The target is a C-type lysozyme inhibitor domain-containing protein from Vibrio nereis.

Target sequence: MNSKWLTVGALASFVVGCAQSQHKTEYLTYHCEAEKSFEVAYFPEKESAILRVSGQPYPLIQVPSGSGARYILDDKTTAENAITLYTKGNEARLELEQSVYKNCKTD

Starting nanobody, numbered sequentially along the chain: EVQLVESGGGLVQPGGSLRLSCVGSGRTLRINPIGWYRQAPGQEPEFLARIIGARIADYADSVKGRFTISRDLAKSTVYLQMDYLKPEDTAVYYCNAFDEGRFDEAWGQGTQVTVSS

Structure prediction before any mutation:
Amino acid sequence: MNSKWLTVGALASFVVGCAQSQHKTEYLTYHCEAEKSFEVAYFPEKESAILRVSGQPYPLIQVPSGSGARYILDDKTTAENAITLYTKGNEARLELEQSVYKNCKTD
Amino acid sequence: EVQLVESGGGLVQPGGSLRLSCVGSGRTLRINPIGWYRQAPGQEPEFLARIIGARIADYADSVKGRFTISRDLAKSTVYLQMDYLKPEDTAVYYCNAFDEGRFDEAWGQGTQVTVSS
């Protein structure tokens, strides 16, 4: 993964020792079959992500995976919906209730 | 690799019941979403039901109220209980899961269900 962690501590001129933790939060857009799409913001240091689909944000946590990465709904809420996001390289698959977003790719 | 095997199909009279089983390798059937589909000759596969986690289930409108999906975590088995069967339910029934290692879907070989007098 080639990352550009360039949110330099614009807010934190005094935060010299933690500059690398001051990244801009960026959403990656995934384009899927049938013109479906969703966005994900990843927070690697917290092993978490925020999924945004159809205007709705869903907090995700990373769980162990045999290949690539796997994220599930953070159940701190009382959400009834099951959500699983699988990622590998620039590819993804999102399972959201009855919907399956297939062959999803981001730049 | 994920391997799935369906069983429990057969010949049944209209109004009857069958319970299909999907047995899988590894932990796939314990934690991953598992779906059931059916396909009649010359038609596209039709989604029927999906179980997510232990208890969250979604159903296609065509089978809601007649079919029930469930999961037995101890046996790594997912079931499709089919009640009030009709001739139009005649098809090959498949279970399906996502194979993370291949990053692709895995399907069983299918089990035939025939509803006929």

Nothing here is measured in a lab: every structure and outcome is a computed prediction.

## Design 1: F103Y

Mutating F to Y at position 103, in the binder's CDR3, reduces predicted binding relative to the starting design. F103 nestles against target residues Y86, T87, K88, E91 and A92, whereas the tyrosine variant cannot be placed reliably on the target. Tyrosine adds only a hydroxyl, so the site may lack room or a hydrogen-bonding partner for it. The starting design remains the running best.

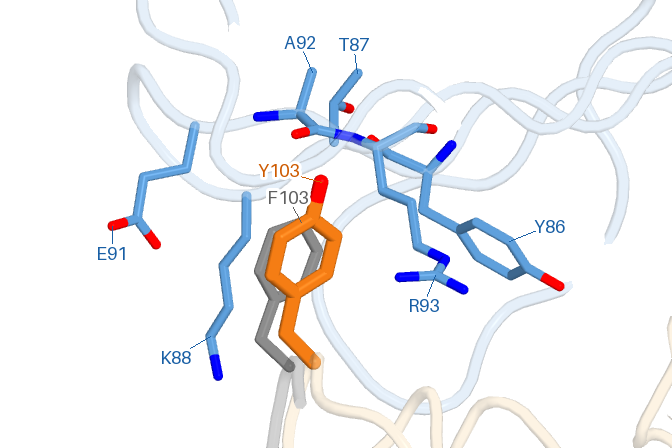
F103Y beside target Y86, T87, K88, E91, A92 and R93, with the old side chain gray, the new one orange and target residues blue. In every panel, a dashed line is a polar contact in that particular model; the text follows the consensus of the predictions, so the two can differ.

## Design 2: D58N

With D to N at position 58, in CDR2, the design comes out ahead in the prediction. The aspartate rests against target Q98, while the asparagine makes only light contact with target E97 and Q98. Elsewhere, binder E105 gains packing against target K102. A plausible reason for the improvement is that the amide keeps aspartate's size but removes a negative charge near the target's acidic E97. This design becomes the running best.

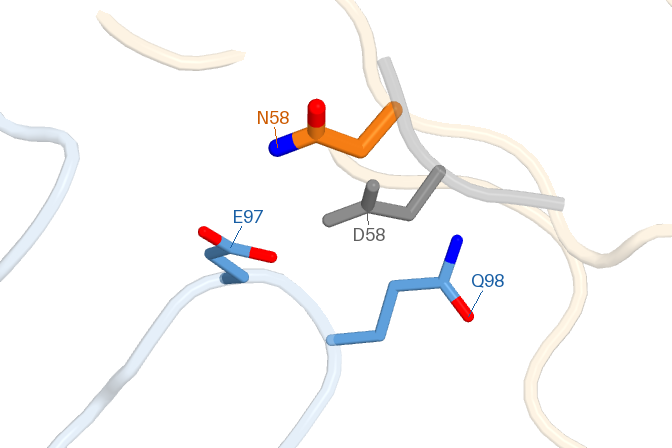
D58N, shown with target E97 and Q98.

## Design 3: N96W

Changing N to W at position 96, in CDR3, is predicted to destabilize the complex. N96 only grazes target R93. Tryptophan can stack against arginine, but here the prediction settles on no dependable binding arrangement, perhaps because the large ring does not fit. N96 stays.

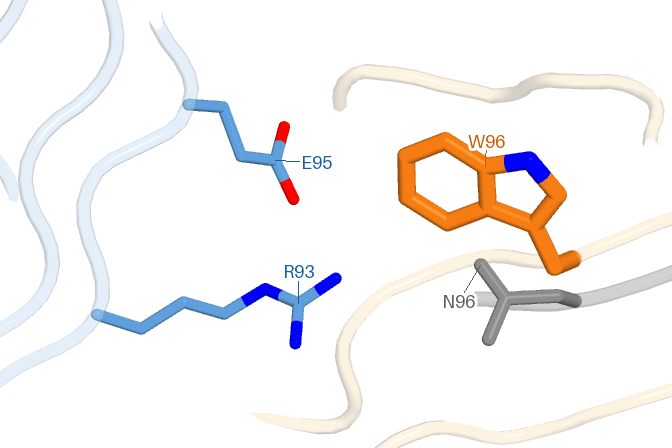
N96W near target R93 and E95.

## Design 4: E105A

The mutation E to A at position 105, in CDR3, is expected to give a much weaker binder. E105 lies against target R93 and K102 and forms salt bridges with both. Alanine has neither the reach nor the charge to do this, which probably explains why the variant has no well-defined place on the target. The glutamate is kept.

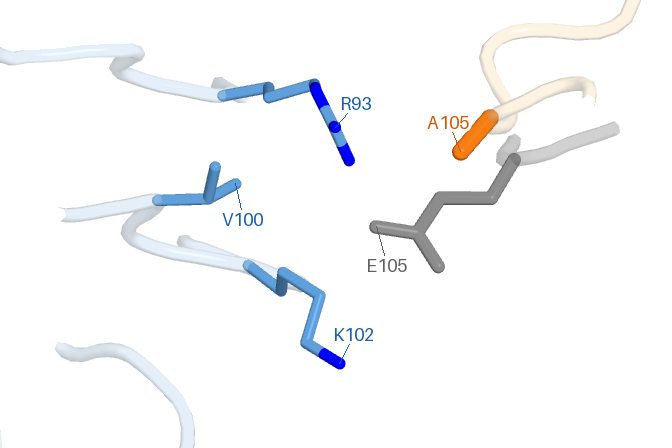
E105A with target R93, V100 and K102.

## Design 5: R50Q

Predicted binding is essentially unchanged by R to Q at position 50, in CDR2. R50 hydrogen-bonds to the backbone of target E97, while the glutamine just brushes target V100, and the binder shifts position. Binder Y37 gains a hydrogen bond to target K102, and binder I52 meets target E97 and Q98. In exchange, binder N32, Y59 and G101 lose their hydrogen bonds to target R70, Q98 and K88, respectively. The gains and losses seem to cancel, and the running best keeps R50.

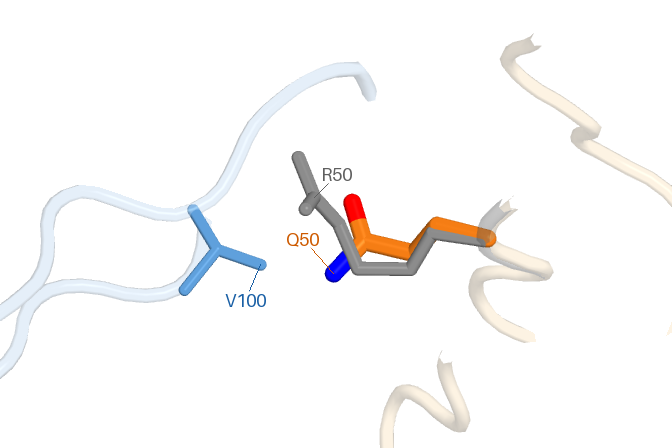
R50Q and target V100, with the old binder laid onto the new pose.

## Design 6: F103G

Going from F to G at position 103 puts the design far behind in the prediction. Glycine removes the whole ring that sits against target Y86, T87, K88, E91 and A92, and no convincing complex emerges. The lost packing is the likely cause, possibly with added flexibility in CDR3. The mutation is dropped.

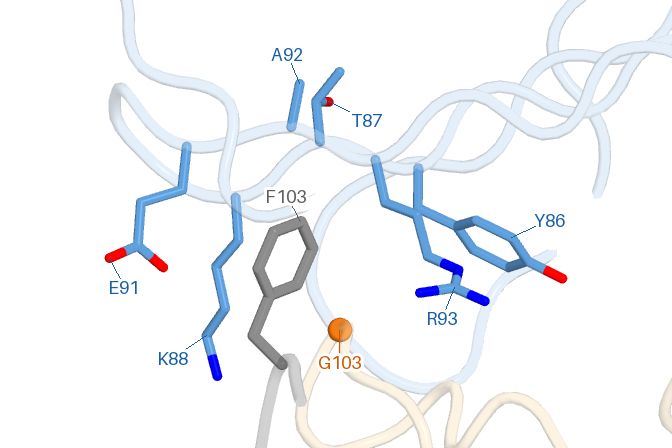
F103G among target Y86 to K88 and E91 to R93.

## Design 7: R27K

The design with R to K at position 27, in CDR1, is about level with the running best by the score. R27 has only glancing contact with target S65 and G66, and the lysine has no consistent partner. A swap that preserves charge at the rim of the interface probably has little to disturb. R27 is retained.

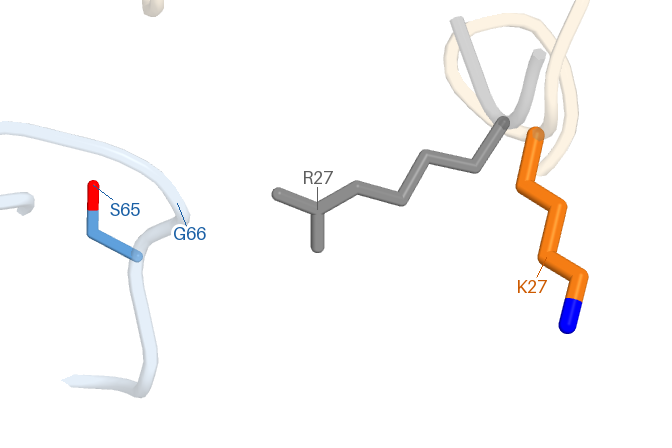
R27K near target S65 and G66.

## Design 8: F98L

Predicted binding is greatly reduced by F to L at position 98, in CDR3. The binder's F98 presses against target Y86 and R93, and with leucine the binding mode becomes uncertain. Leucine is still hydrophobic, so the missing feature is probably the broad, flat ring, which suits both a tyrosine and an arginine as neighbours. F98 stays.

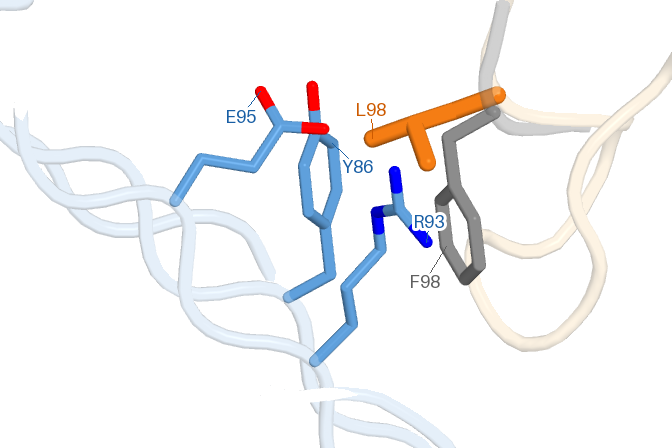
F98L beside target Y86, R93 and E95.

## Design 9: G101N

Mutating G to N at position 101, in CDR3, leaves predicted binding about the same. The backbone hydrogen bond at this position switches from target K88 to target S67. Binder R50 gains contact with target V100, as do binder I52 and I56 with target E97. Meanwhile, binder N32, Y59 and E100 lose hydrogen bonds to target R70, Q98 and S65, respectively. This looks like an even trade, and the mutation is not carried forward.

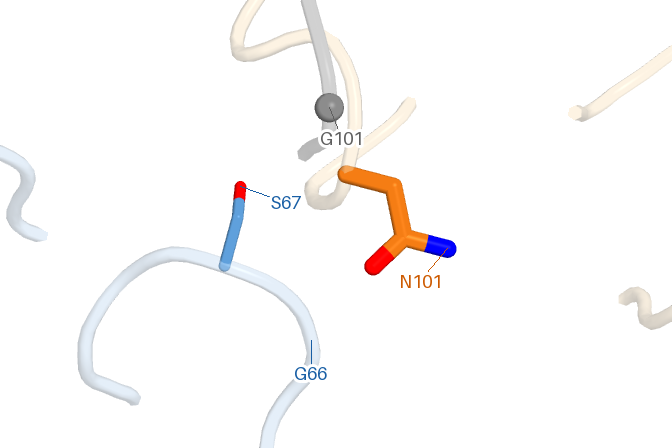
G101N with target G66 and S67.

## Design 10: I52Y

The mutation I to Y at position 52, in CDR2, is predicted to stabilize the complex greatly. In the running best, I52 leans on target N81. The tyrosine spreads across target A82, I83, E95 and E97 and hydrogen-bonds to the target backbone at L96 and E97. Binder R50 also gains a hydrogen bond to the backbone of target Q98.

Tyrosine appears to suit this site because its ring covers more surface and its hydroxyl finds backbone partners. The contrast with position 103 shows how much a side chain's value depends on its surroundings. Y52 joins N58 in the new running best.

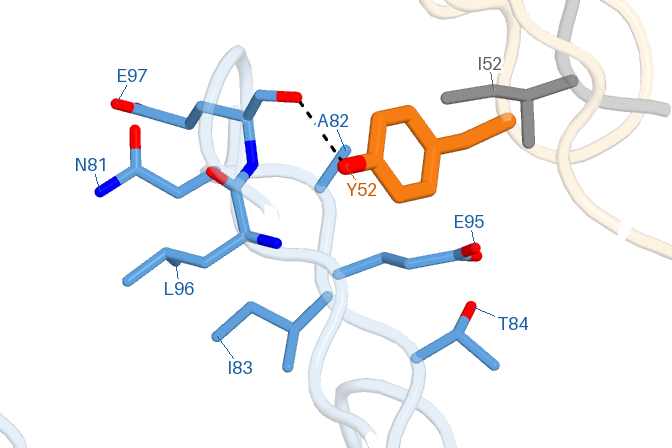
I52Y with target N81 to T84 and E95 to E97.

## Design 11: N58R

Changing N to R at position 58 gives a design that is superior by the score. With Y52 present, N58 touches target E97. The longer arginine forms a salt bridge with that glutamate, lies along target A82, E97 and Q98, and hydrogen-bonds to the backbone of target E80. Binder P33 gains contact with target E95, although binder R50 and Y59 lose their hydrogen bonds to target Q98.

Position 58 has now gone from negative to neutral to positive, with predicted binding improved at each step, which suggests that complementing target E97 matters. The design with Y52 and R58 becomes the running best.

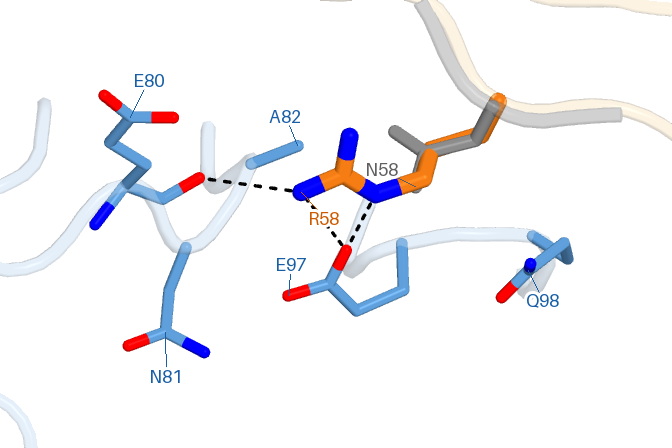
N58R alongside target E80, N81, A82, E97 and Q98.

## Design 12: N32S

With N to S at position 32, in CDR1, the design comes out roughly even in the prediction. N32 both hydrogen-bonds to target R70 and rests against it, while serine keeps only the hydrogen bond. The extra packing seems to add little, so a smaller polar side chain can serve. The running best keeps N32.

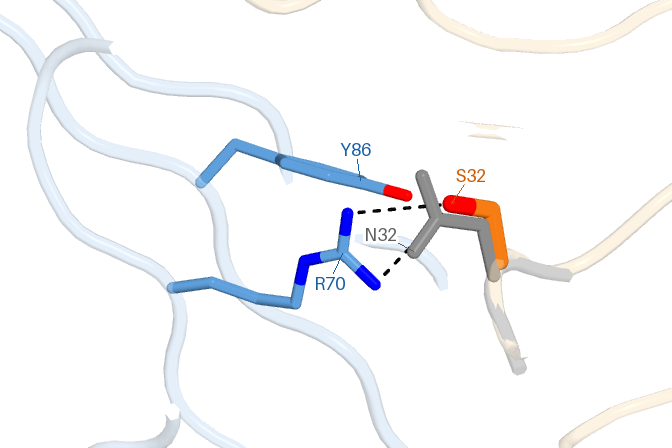
N32S next to target R70 and Y86.

## Design 13: R50I

A much weaker binder is expected from R to I at position 50. Isoleucine's side chain cannot replace the hydrogen bond from R50 to the backbone of target E97, and the prediction finds no reliable fit. Glutamine is tolerated here in design 5, albeit before Y52 and R58 are added, so charge alone is an unlikely explanation. The position may need a flexible polar side chain rather than a branched hydrophobic one. R50 stays.

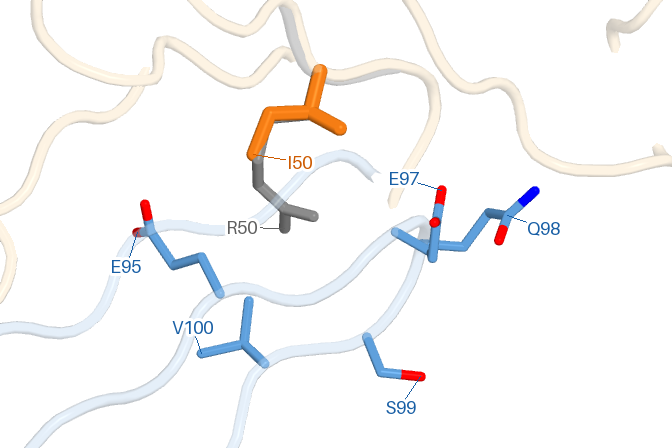
R50I near target E95 and E97 to V100.

## Design 14: P33L

The design with P to L at position 33, in CDR1, is far inferior by the score. P33 fits against target T84 and E95, whereas leucine meets target Y86 and the binder shifts. Binder R50 gains packing and a salt bridge with target E95, but binder N32 loses its hydrogen bond to target R70. Binder Y52 gives up target A82 and I83 and gains contact with that same R70. The larger side chain may push the binder out of its favored position, and the proline is kept.

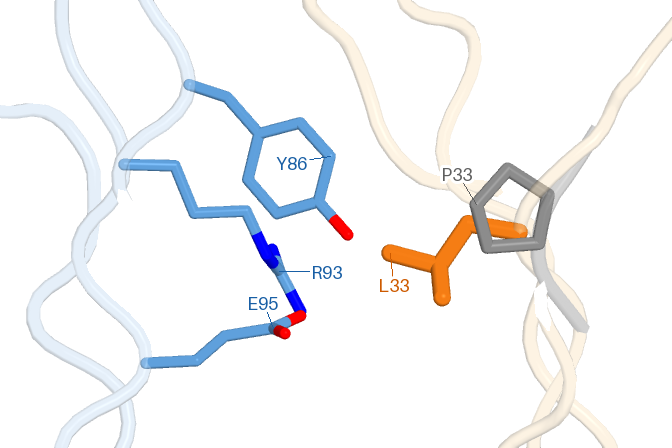
P33L with target Y86, R93 and E95, the old binder laid onto the new pose.

## Design 15: F103I

Mutating F to I at position 103 is predicted to destabilize the complex severely. Without the ring that contacts target Y86, T87, K88, E91 and A92, the binder's placement is again uncertain. Together with the tyrosine and glycine variants, this suggests that the site needs a flat ring without a polar tip, and that hydrophobicity alone is not enough. F103 is retained.

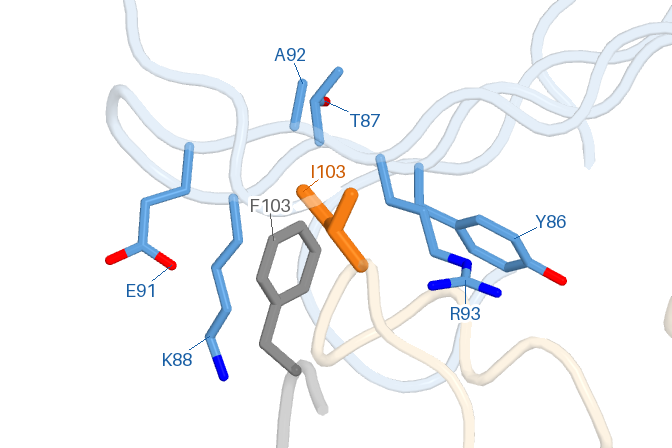
F103I among target Y86 to K88 and E91 to R93.

## Design 16: P33Q

Changing P to Q at position 33 sharply reduces predicted binding. Glutamine keeps the contact with target E95 and adds a hydrogen bond to it, but loses the proline's contact with target T84. The backbone of binder Y59 regains its hydrogen bond to target Q98. However, binder Y52 loses its packing against target I83 and E97 and its hydrogen bond to the backbone of target L96. Both replacements at position 33 disturb Y52, so the compact, rigid proline probably helps that tyrosine stay seated. The mutation is dropped.

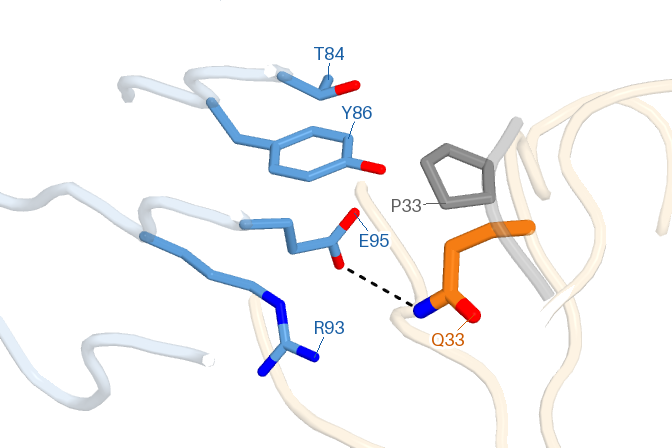
P33Q beside target T84, Y86, R93 and E95.

## The final design

The overall best is design 11, which differs from the start by I to Y at position 52 and D to R at position 58. It is expected to be a much stronger binder than the starting nanobody, and its interface is predicted with confidence.

Final sequence: EVQLVESGGGLVQPGGSLRLSCVGSGRTLRINPIGWYRQAPGQEPEFLARIYGARIARYADSVKGRFTISRDLAKSTVYLQMDYLKPEDTAVYYCNAFDEGRFDEAWGQGTQVTVSS

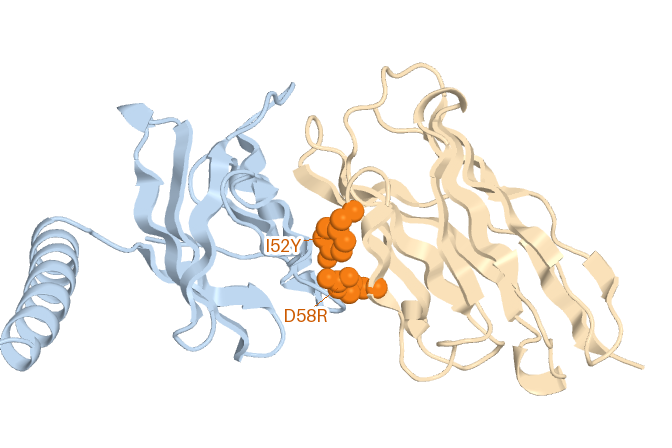
The final complex, with the target pale blue, the binder pale orange and the side chains that differ from the start as orange spheres.

## What the target wants

In the binder's CDR2, the predictions favor tyrosine at 52 to cover target A82, I83, E95 and E97 and bond to the nearby backbone, and arginine at 58 to pair with target E97. Position 50 suits a long polar side chain, either arginine or glutamine. In CDR1, they favor proline at 33, while position 32 accepts asparagine or serine as a partner for target R70.

In CDR3, they favor phenylalanine at both 98 and 103, around target Y86, and glutamate at 105 to pair with target R93 and K102. Binder E100 also forms a salt bridge with target R70, though no mutation tests its importance. Lysine at binder position 27 and asparagine at 101 are tolerated without a predicted gain.

The predictions argue against a negative charge at binder position 58, losing the charge at 105, a branched hydrophobic residue at 50, and added bulk at 33 or 96. They also disfavor replacing either phenylalanine, even with substitutes as mild as leucine at 98 or tyrosine at 103.